# Shaping a nanobody against a BrnT family toxin

Our target is a bacterial toxin of the BrnT family: MIIDYDPNKSARNEQERGLPFTAAECFDWDGAVFSEDTRNDYPERRFIGLGKIGERVHVVCFTPITDGIRVISLRKANAREVRSYENATHE

Our starting binder is a nanobody of 115 residues: QLQLVESGGGLVQAGGSMRLSCAASKNIFMLVMGWHRQAPGKQRELVAKIQIGNTDYADSVKGRFTISRDNTKNTVYLQMNSLKVEDTAVYYCAAYSVRTDTEYWGQGTQVTVSS

Here is the predicted structure of the unmutated complex.
Amino acid sequence: MIIDYDPNKSARNEQERGLPFTAAECFDWDGAVFSEDTRNDYPERRFIGLGKIGERVHVVCFTPITDGIRVISLRKANAREVRSYENATHE
Amino acid sequence: QLQLVESGGGLVQAGGSMRLSCAASKNIFMLVMGWHRQAPGKQRELVAKIQIGNTDYADSVKGRFTISRDNTKNTVYLQMNSLKVEDTAVYYCAAYSVRTDTEYWGQGTQVTVSS
Repeated sequence: MIIDYDPNKSARNEQERGLPFTAAECFDWDGAVFSEDTRNDYPERRFIGLGKIGERVHVVCFTPITDGIRVISLRKANAREVRSYENATHE
Repeated sequence: QLQLVESGGGLVQAGGSMRLSCAASKNIFMLVMGWHRQAPGKQRELVAKIQIGNTDYADSVKGRFTISRDNTKNTVYLQMNSLKVEDTAVYYCAAYSVRTDTEYWGQGTQVTVSS
């Protein structure tokens, strides 16, 4: 699966959060919970994945591309999001 | 291991409608989901497929069949309208993971269109 991203955004995210966007390669795509982000009129459809990297639940925002995704943002999940993930996956 | 279970097949008169369902045992959001069919003595052929941001149809069913999905139920549908005797086949649900290069197949459901 292709994982594309803005290198400047990834570098800022690594500096600010310790999470380069290449960390999406370790995201549990098969076990994740997904929804569409309709909070704004985005020029292209955006999706939110809630899933694990290692032991921690994370949130990835992305848009589909041919044979992959473009990562828009990546962060650790907050407590509410962790509970939502646990409820949806019965953890 | 992803399991796929088709339902909704049966006997229908030409010109009628039928809706097939494919329930998946796991999250289908990142998968390429599809319907294939195999008529007696024929090779299996793609009918329709759906993935994030894209759908595609065989020319023989365009305008008559609609593929859709419900991500909350991990279910894919094939709405078949204006059915023809030529649509008679076993219909199979399929899933493909680009990430793992893995295919999954359901057991098939018979659709019989009588004139």

The nanobody sits on a patch where the target's strands supply Phe34, Phe47 and Pro64, a helix supplies Trp29 and Asp30, and a loop supplies Ala32. In the binder's first recognition loop, CDR1, Asn27 hydrogen-bonds to the backbone of Ala32, Phe29 rests against Phe34 and Phe47, and Met30 meets Trp29 and Phe34. In its CDR2, Ile52 lies on Phe47 and Pro64, and in its CDR3, Arg99 forms a salt bridge with Asp30.

We number residues sequentially along each chain, without an antibody numbering scheme, and every change is in the binder. All the structures and binding effects here are computed, not measured.

## p.Val98Met

We begin in CDR3, where p.Val98Met is predicted to strengthen binding. The short, branched valine only grazes Asp67 in a target loop. Methionine settles against that residue, and its backbone forms a hydrogen bond with the backbone of target Met1. A longer, more flexible side chain may let the main chains approach each other comfortably. We carry Met98 forward.

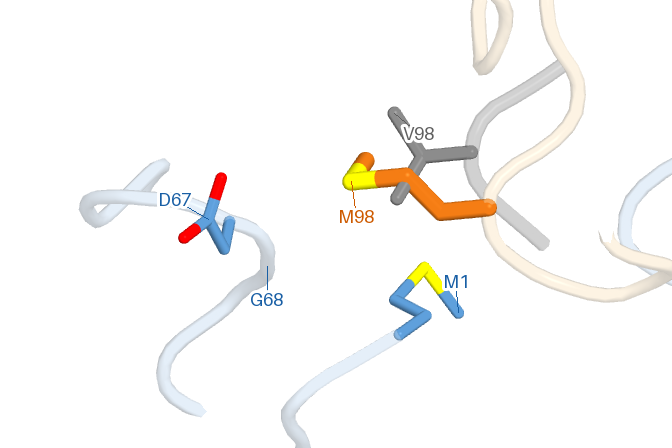
The p.Val98Met change, with the old side chain in gray, the new one in orange, and target Met1, Asp67 and Gly68 in blue. Only one of the repeated predictions is pictured each time, with dashes for its possible hydrogen bonds; the description keeps to bonds found in a majority of the models.

## p.Met30Ile

With p.Met30Ile, modelled engagement of the target wanes relative to the best design so far. In that design, the CDR1 methionine reaches target Met1, Trp29, Phe34 and Phe62. Isoleucine keeps Met1 and Trp29 but loses the phenylalanines, and a new contact between binder Arg99 and target Trp29 does not compensate. Both side chains are hydrophobic, so the likely problem is isoleucine's shorter, branched shape. We keep Met30.

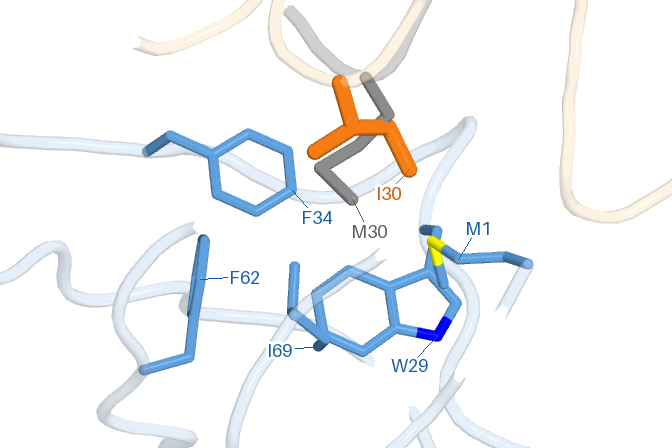
The p.Met30Ile change beside target Met1, Trp29, Phe34 and Phe62.

## p.Asn27Phe

Also in CDR1, p.Asn27Phe makes predicted binding much weaker. Asparagine hydrogen-bonds to the backbone of target Ala32, whereas phenylalanine cannot be placed reliably. A small polar amide may suit this spot better than a bulky ring, but we have no trustworthy geometry to show why. Asn27 stays.

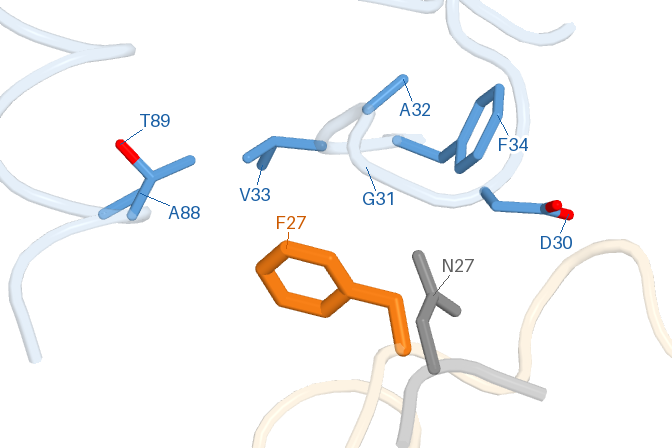
The p.Asn27Phe change near target Gly31, Ala32, Val33 and Phe34.

## p.Met30Phe

Applied to this binder, p.Met30Phe yields a looser predicted complex. The ring retains methionine's contacts with target Met1, Trp29, Phe34 and Phe62 and adds Ile69, while binder Asn27 picks up target Phe34. These contacts do not explain the loss. Perhaps flexible methionine fits this hydrophobic cluster in a way that neither a rigid ring nor a branched chain can. Notice that touching more of the target need not help. We keep methionine.

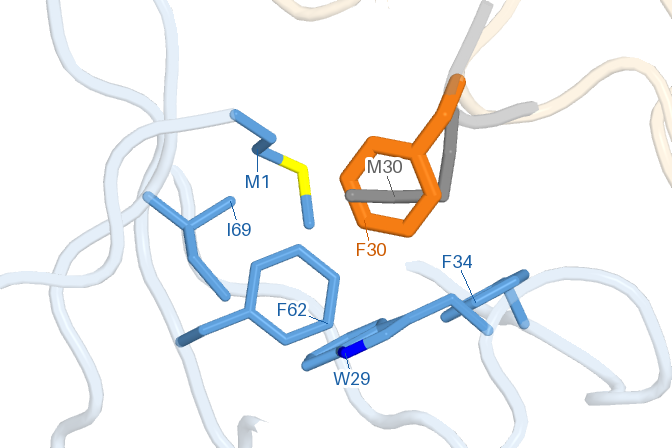
The p.Met30Phe change among target Met1, Trp29, Phe34, Phe62 and Ile69.

## p.Phe29Lys

Given p.Phe29Lys, binding is expected to fall far short of the best design so far. The CDR1 phenylalanine nestles against Phe34, Phe47 and Phe62 on the target's strands, while lysine finds no dependable position. We can infer that this aromatic surface offers little to repay the cost of taking a charged group out of water. Phe29 remains.

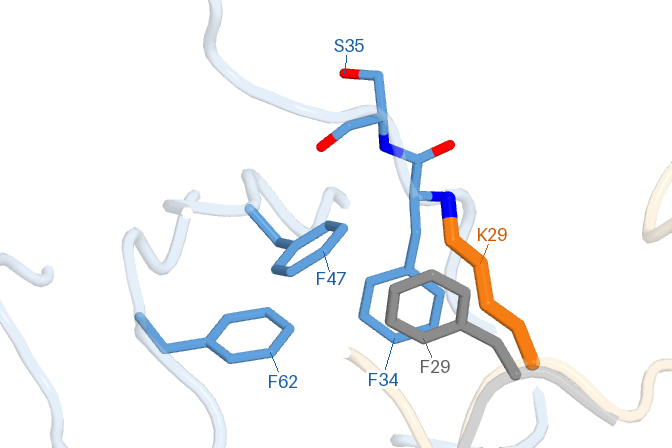
The p.Phe29Lys change facing target Phe34, Phe47 and Phe62.

## p.Asn27Val

In the model, p.Asn27Val greatly weakens binding. Valine is close to asparagine in size, but its side chain cannot hydrogen-bond to the backbone of target Ala32, and its placement is uncertain. Since both a small and a large nonpolar residue do badly, bulk alone seems an unlikely cause. Polarity or the shape of CDR1 may matter more. We retain Asn27.

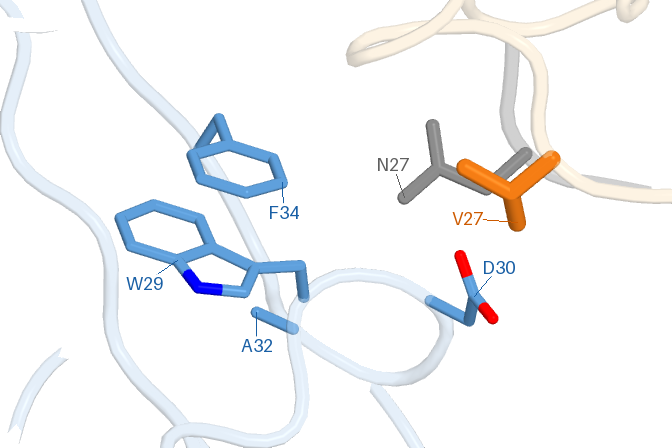
The p.Asn27Val change near target Trp29, Asp30, Ala32 and Phe34.

## p.Arg99Leu

Predicted engagement of the target declines with p.Arg99Leu. In CDR3, the positive arginine pairs with negative Asp30 on the target's helix. Leucine cannot form that salt bridge, and the model leaves its position unresolved. This suggests that the charge pairing is useful, and we keep Arg99.

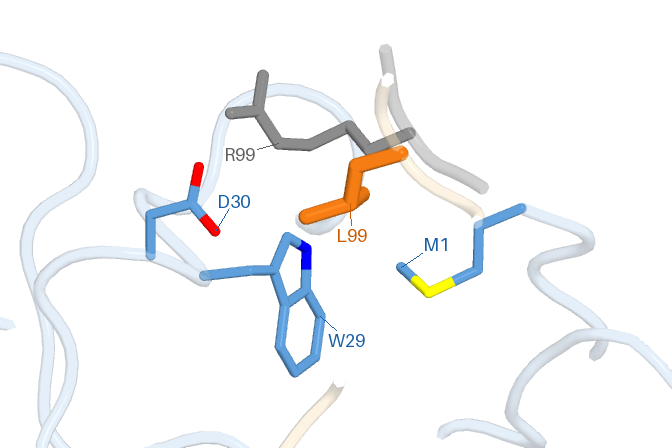
The p.Arg99Leu change alongside target Met1, Trp29 and Asp30.

## p.Phe29Asp

Back in CDR1, p.Phe29Asp makes computed binding much weaker. We give up the ring that lies against target Phe34, Phe47 and Phe62 for a short, negative side chain with no reliable placement. Charges of either sign now fare badly here, which points to a need for nonpolar packing. Phe29 stays.

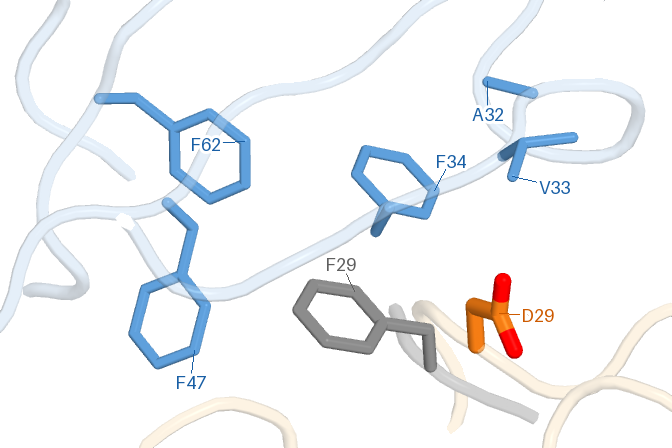
The p.Phe29Asp change with target Phe34, Phe47 and Phe62.

## p.Met98Leu

The p.Met98Leu change yields a binder predicted to be about equivalent to the best design so far. Leucine preserves the backbone hydrogen bond to target Met1 and the packing against target Asp67, and it also leans on Met1. This CDR3 position apparently accepts either medium-sized hydrophobic chain. With no clear gain, we continue with Met98.

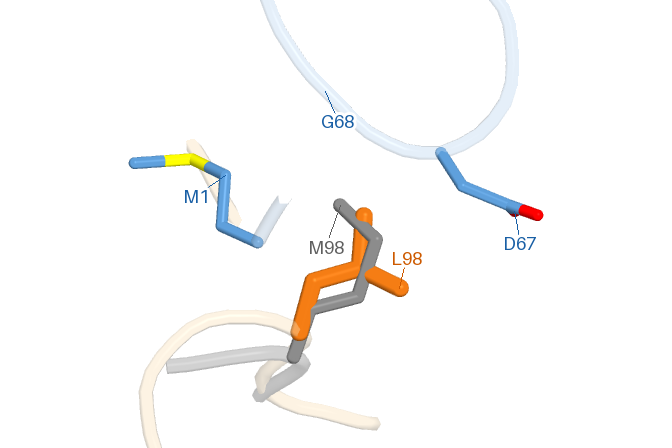
The p.Met98Leu change next to target Met1, Asp67 and Gly68.

## p.Asn27Tyr

With p.Asn27Tyr, we expect binding to fall short of the best design so far. Tyrosine gives up asparagine's hydrogen bond to target Ala32, lies along target Gly31, Ala32 and Val33, and hydrogen-bonds to the backbone of target Ala88. Those substitute contacts may be why the loss is milder than with phenylalanine or valine. We still keep Asn27.

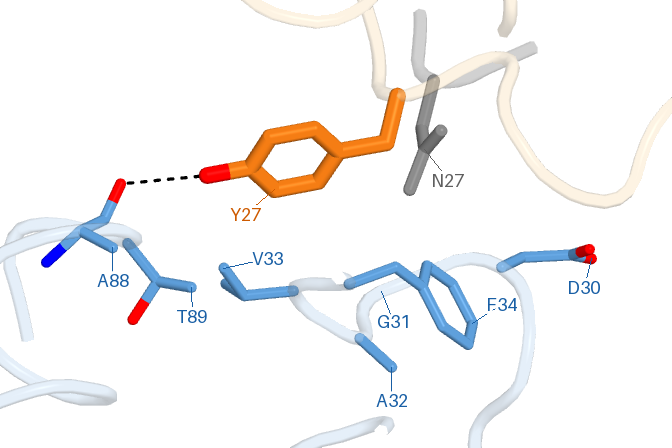
The p.Asn27Tyr change beside target Gly31, Ala32, Val33 and Ala88.

## p.Gly53Thr

Now to CDR2, where p.Gly53Thr is predicted to strengthen binding. Glycine, lacking a side chain, scarcely reaches target Pro64. Threonine rests against target Arg45 and Phe47. Its neighbours respond too: binder Gln51 gains hydrogen bonds to the backbone of target Ile65 and Gly68, and binder Ile52 recovers its starting contact with target Phe47. Threonine may both fill a gap and steady the loop. We carry Thr53 forward with Met98.

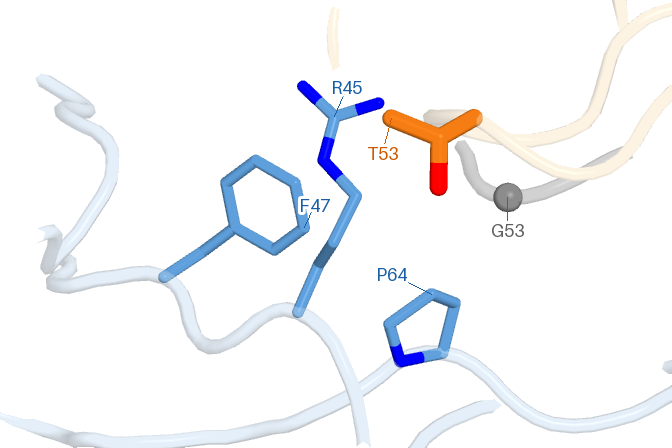
The p.Gly53Thr change near target Arg45, Phe47 and Pro64.

## p.Met98Tyr

Modelled engagement of the target drops with p.Met98Tyr. In the best design so far, methionine touches target Met1, Asp67 and Gly68. Tyrosine still touches Met1 and Asp67, but loses Gly68 and the backbone hydrogen bond to Met1. Elsewhere, binder Met30 leaves target Phe62, and binder Gln51 loses its bond to target Gly68. The ring is probably too bulky to let the main chains pair. Met98 remains.

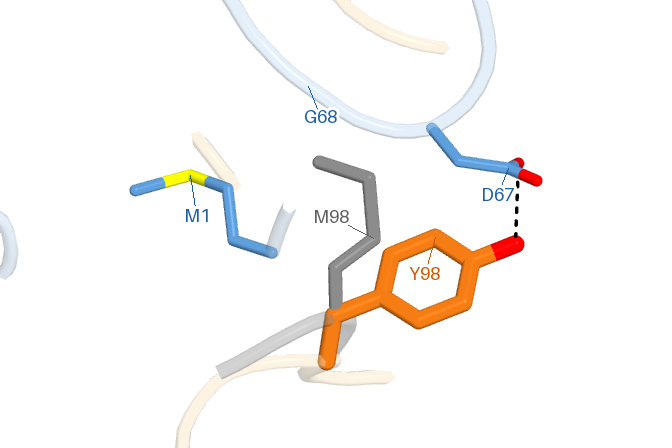
The p.Met98Tyr change with target Met1, Asp67 and Gly68.

## p.Asn54Ile

In CDR2, p.Asn54Ile makes predicted binding much stronger. Asparagine merely brushes target Pro64, while isoleucine sits against both Pro64 and Ile65. Covering these nonpolar strand residues with a nonpolar side chain plausibly explains the gain. Meanwhile, binder Asn27 loses its hydrogen bond to target Ala32, so that bond seems dispensable here and may not be the whole reason asparagine is preferred at position 27. We carry Ile54 forward.

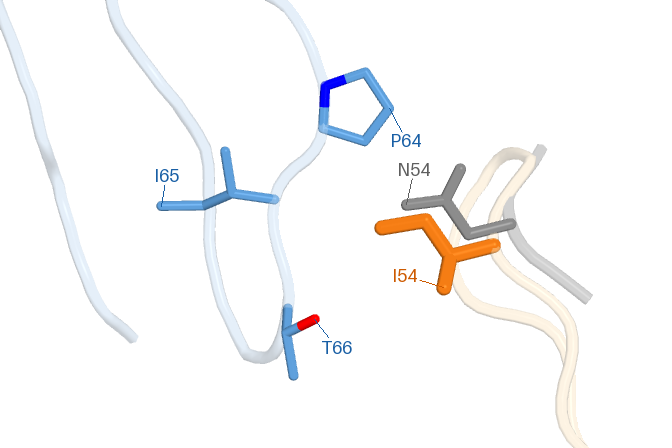
The p.Asn54Ile change alongside target Pro64, Ile65 and Thr66.

## p.Phe29Thr

Applied to this design, p.Phe29Thr yields a much looser binder in the prediction. Threonine keeps target Phe34 but no longer reaches Phe47 or Phe62. Because threonine is neutral, avoiding charge is evidently not enough. The position appears to need a broad hydrophobic side chain that spans the aromatic patch. We keep Phe29.

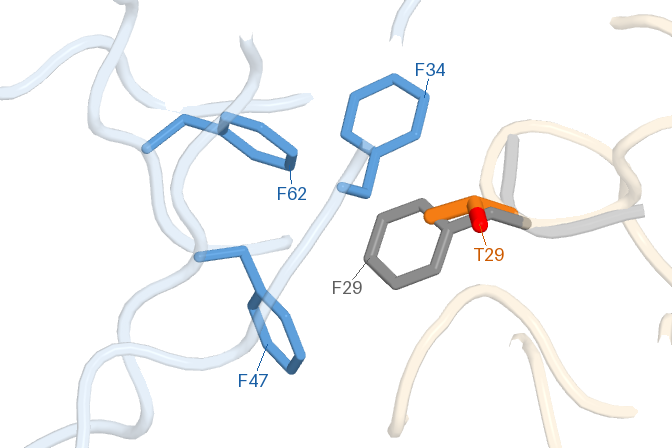
The p.Phe29Thr change facing target Phe34, Phe47 and Phe62.

## p.Gln51Trp

Given p.Gln51Trp, binding is expected to surpass that of the best design so far. This CDR2 glutamine hydrogen-bonds to the target backbone at Ile65, Asp67 and Gly68. Tryptophan maintains bonds to Ile65 and Gly68 and adds packing against target Met1 and Gly68. The bond to Asp67 goes, as do the contacts of binder Met30 with target Phe62 and binder Met98 with target Gly68. The large ring's packing presumably outweighs these losses. We carry Trp51 forward.

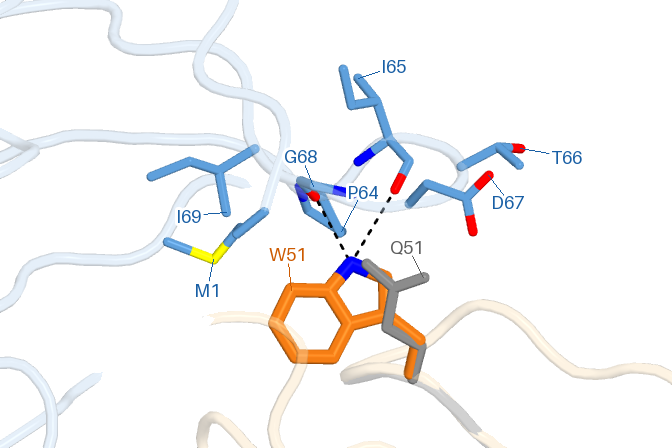
The p.Gln51Trp change among target Met1, Ile65, Asp67 and Gly68.

## p.Trp51Ile

At the same position, p.Trp51Ile sharply weakens predicted binding. Isoleucine makes no lasting contact with the target, so we lose the packing against Met1 and Gly68 and the bonds to Ile65 and Gly68. Binder Asn27 regains its bond to target Ala32, and binder Met30 returns to target Phe62, without making up the difference. Hydrophobicity alone seems insufficient, and Trp51 stays.

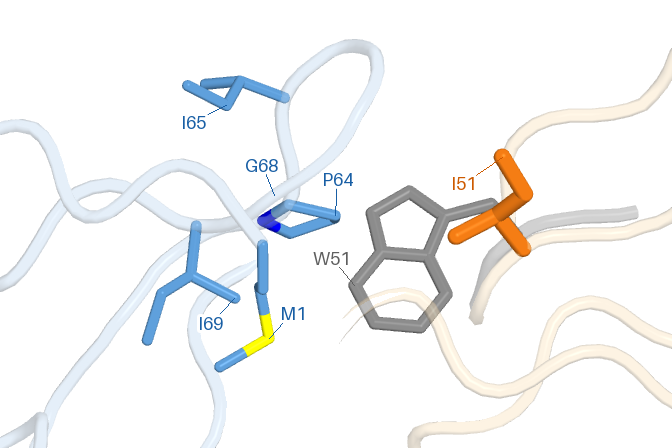
The p.Trp51Ile change near target Met1, Ile65 and Gly68.

## p.Trp51Met

Computed engagement of the target wanes with p.Trp51Met. Methionine finds target Pro64, but replaces none of tryptophan's interactions with target Met1, Ile65 and Gly68. Its reach may explain why it loses less than isoleucine does, though it lacks both the broad ring and a side-chain hydrogen-bond donor. We retain Trp51.

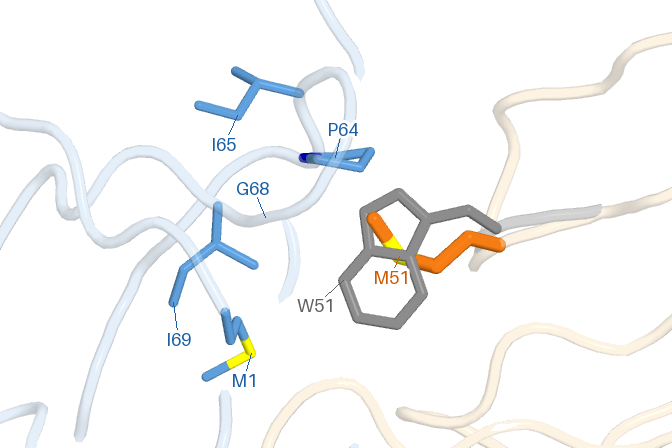
The p.Trp51Met change beside target Met1, Pro64, Ile65 and Gly68.

## p.Trp51Val

The p.Trp51Val change makes predicted binding much weaker. Tryptophan's packing and its hydrogen bonds to the target backbone disappear, and valine has no consistent hold on the target, although binder Asn27 again bonds to target Ala32. As with isoleucine, a short, branched chain seems unable to cross the gap. We keep Trp51.

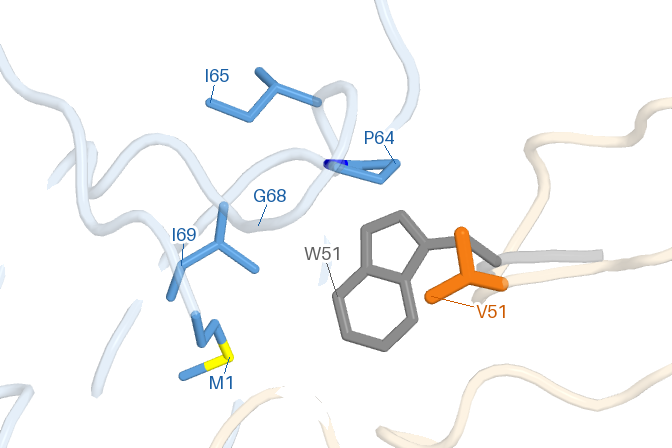
The p.Trp51Val change with target Met1, Pro64, Ile65 and Gly68.

## p.Gln51Trp, p.Gly53Thr, p.Asn54Ile and p.Val98Met together

The best design overall combines these four changes. It is predicted to bind far better than the start, and its interface is modelled with confidence.

Here is its sequence: QLQLVESGGGLVQAGGSMRLSCAASKNIFMLVMGWHRQAPGKQRELVAKIWITITDYADSVKGRFTISRDNTKNTVYLQMNSLKVEDTAVYYCAAYSMRTDTEYWGQGTQVTVSS

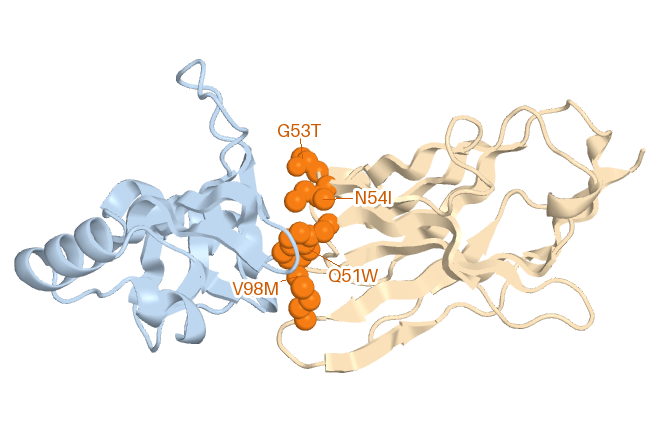
The whole final complex, with the target in pale blue, the binder in pale orange, and the side chains that differ from the start as orange spheres.

So what does this target want from a binder? In CDR1, the predictions favor a large aromatic side chain, Phe29, across target Phe34, Phe47 and Phe62, and a flexible hydrophobic one, Met30, against target Met1, Trp29 and Phe34. They also prefer binder Asn27 to each replacement tried, although its hydrogen bond is absent from the final interface and the reason remains open.

In CDR2, they favor side chains that cover the target's strands and nearby loops. Binder Trp51 combines packing against target Met1 and Gly68 with hydrogen bonds to the backbone of Ile65 and Gly68. Next to it, hydrophobic Ile52 covers target Phe47 and Pro64, and compact Thr53 meets target Arg45 and Phe47. Nonpolar Ile54, which brings the largest predicted gain of any single change, covers target Pro64 and Ile65.

In CDR3, they favor methionine or leucine at position 98, where the backbone pairs with target Met1, and a positive Arg99 opposite target Asp30.

The predictions argue against charged or small residues at binder position 29, isoleucine or phenylalanine at 30, valine or tyrosine at 98, and leucine at 99. At position 51, they disfavor trading the ring for an aliphatic chain, especially a short, branched one. Much of this site is hydrophobic, but the modelled fit at each position depends on the reach and shape of the side chain as well.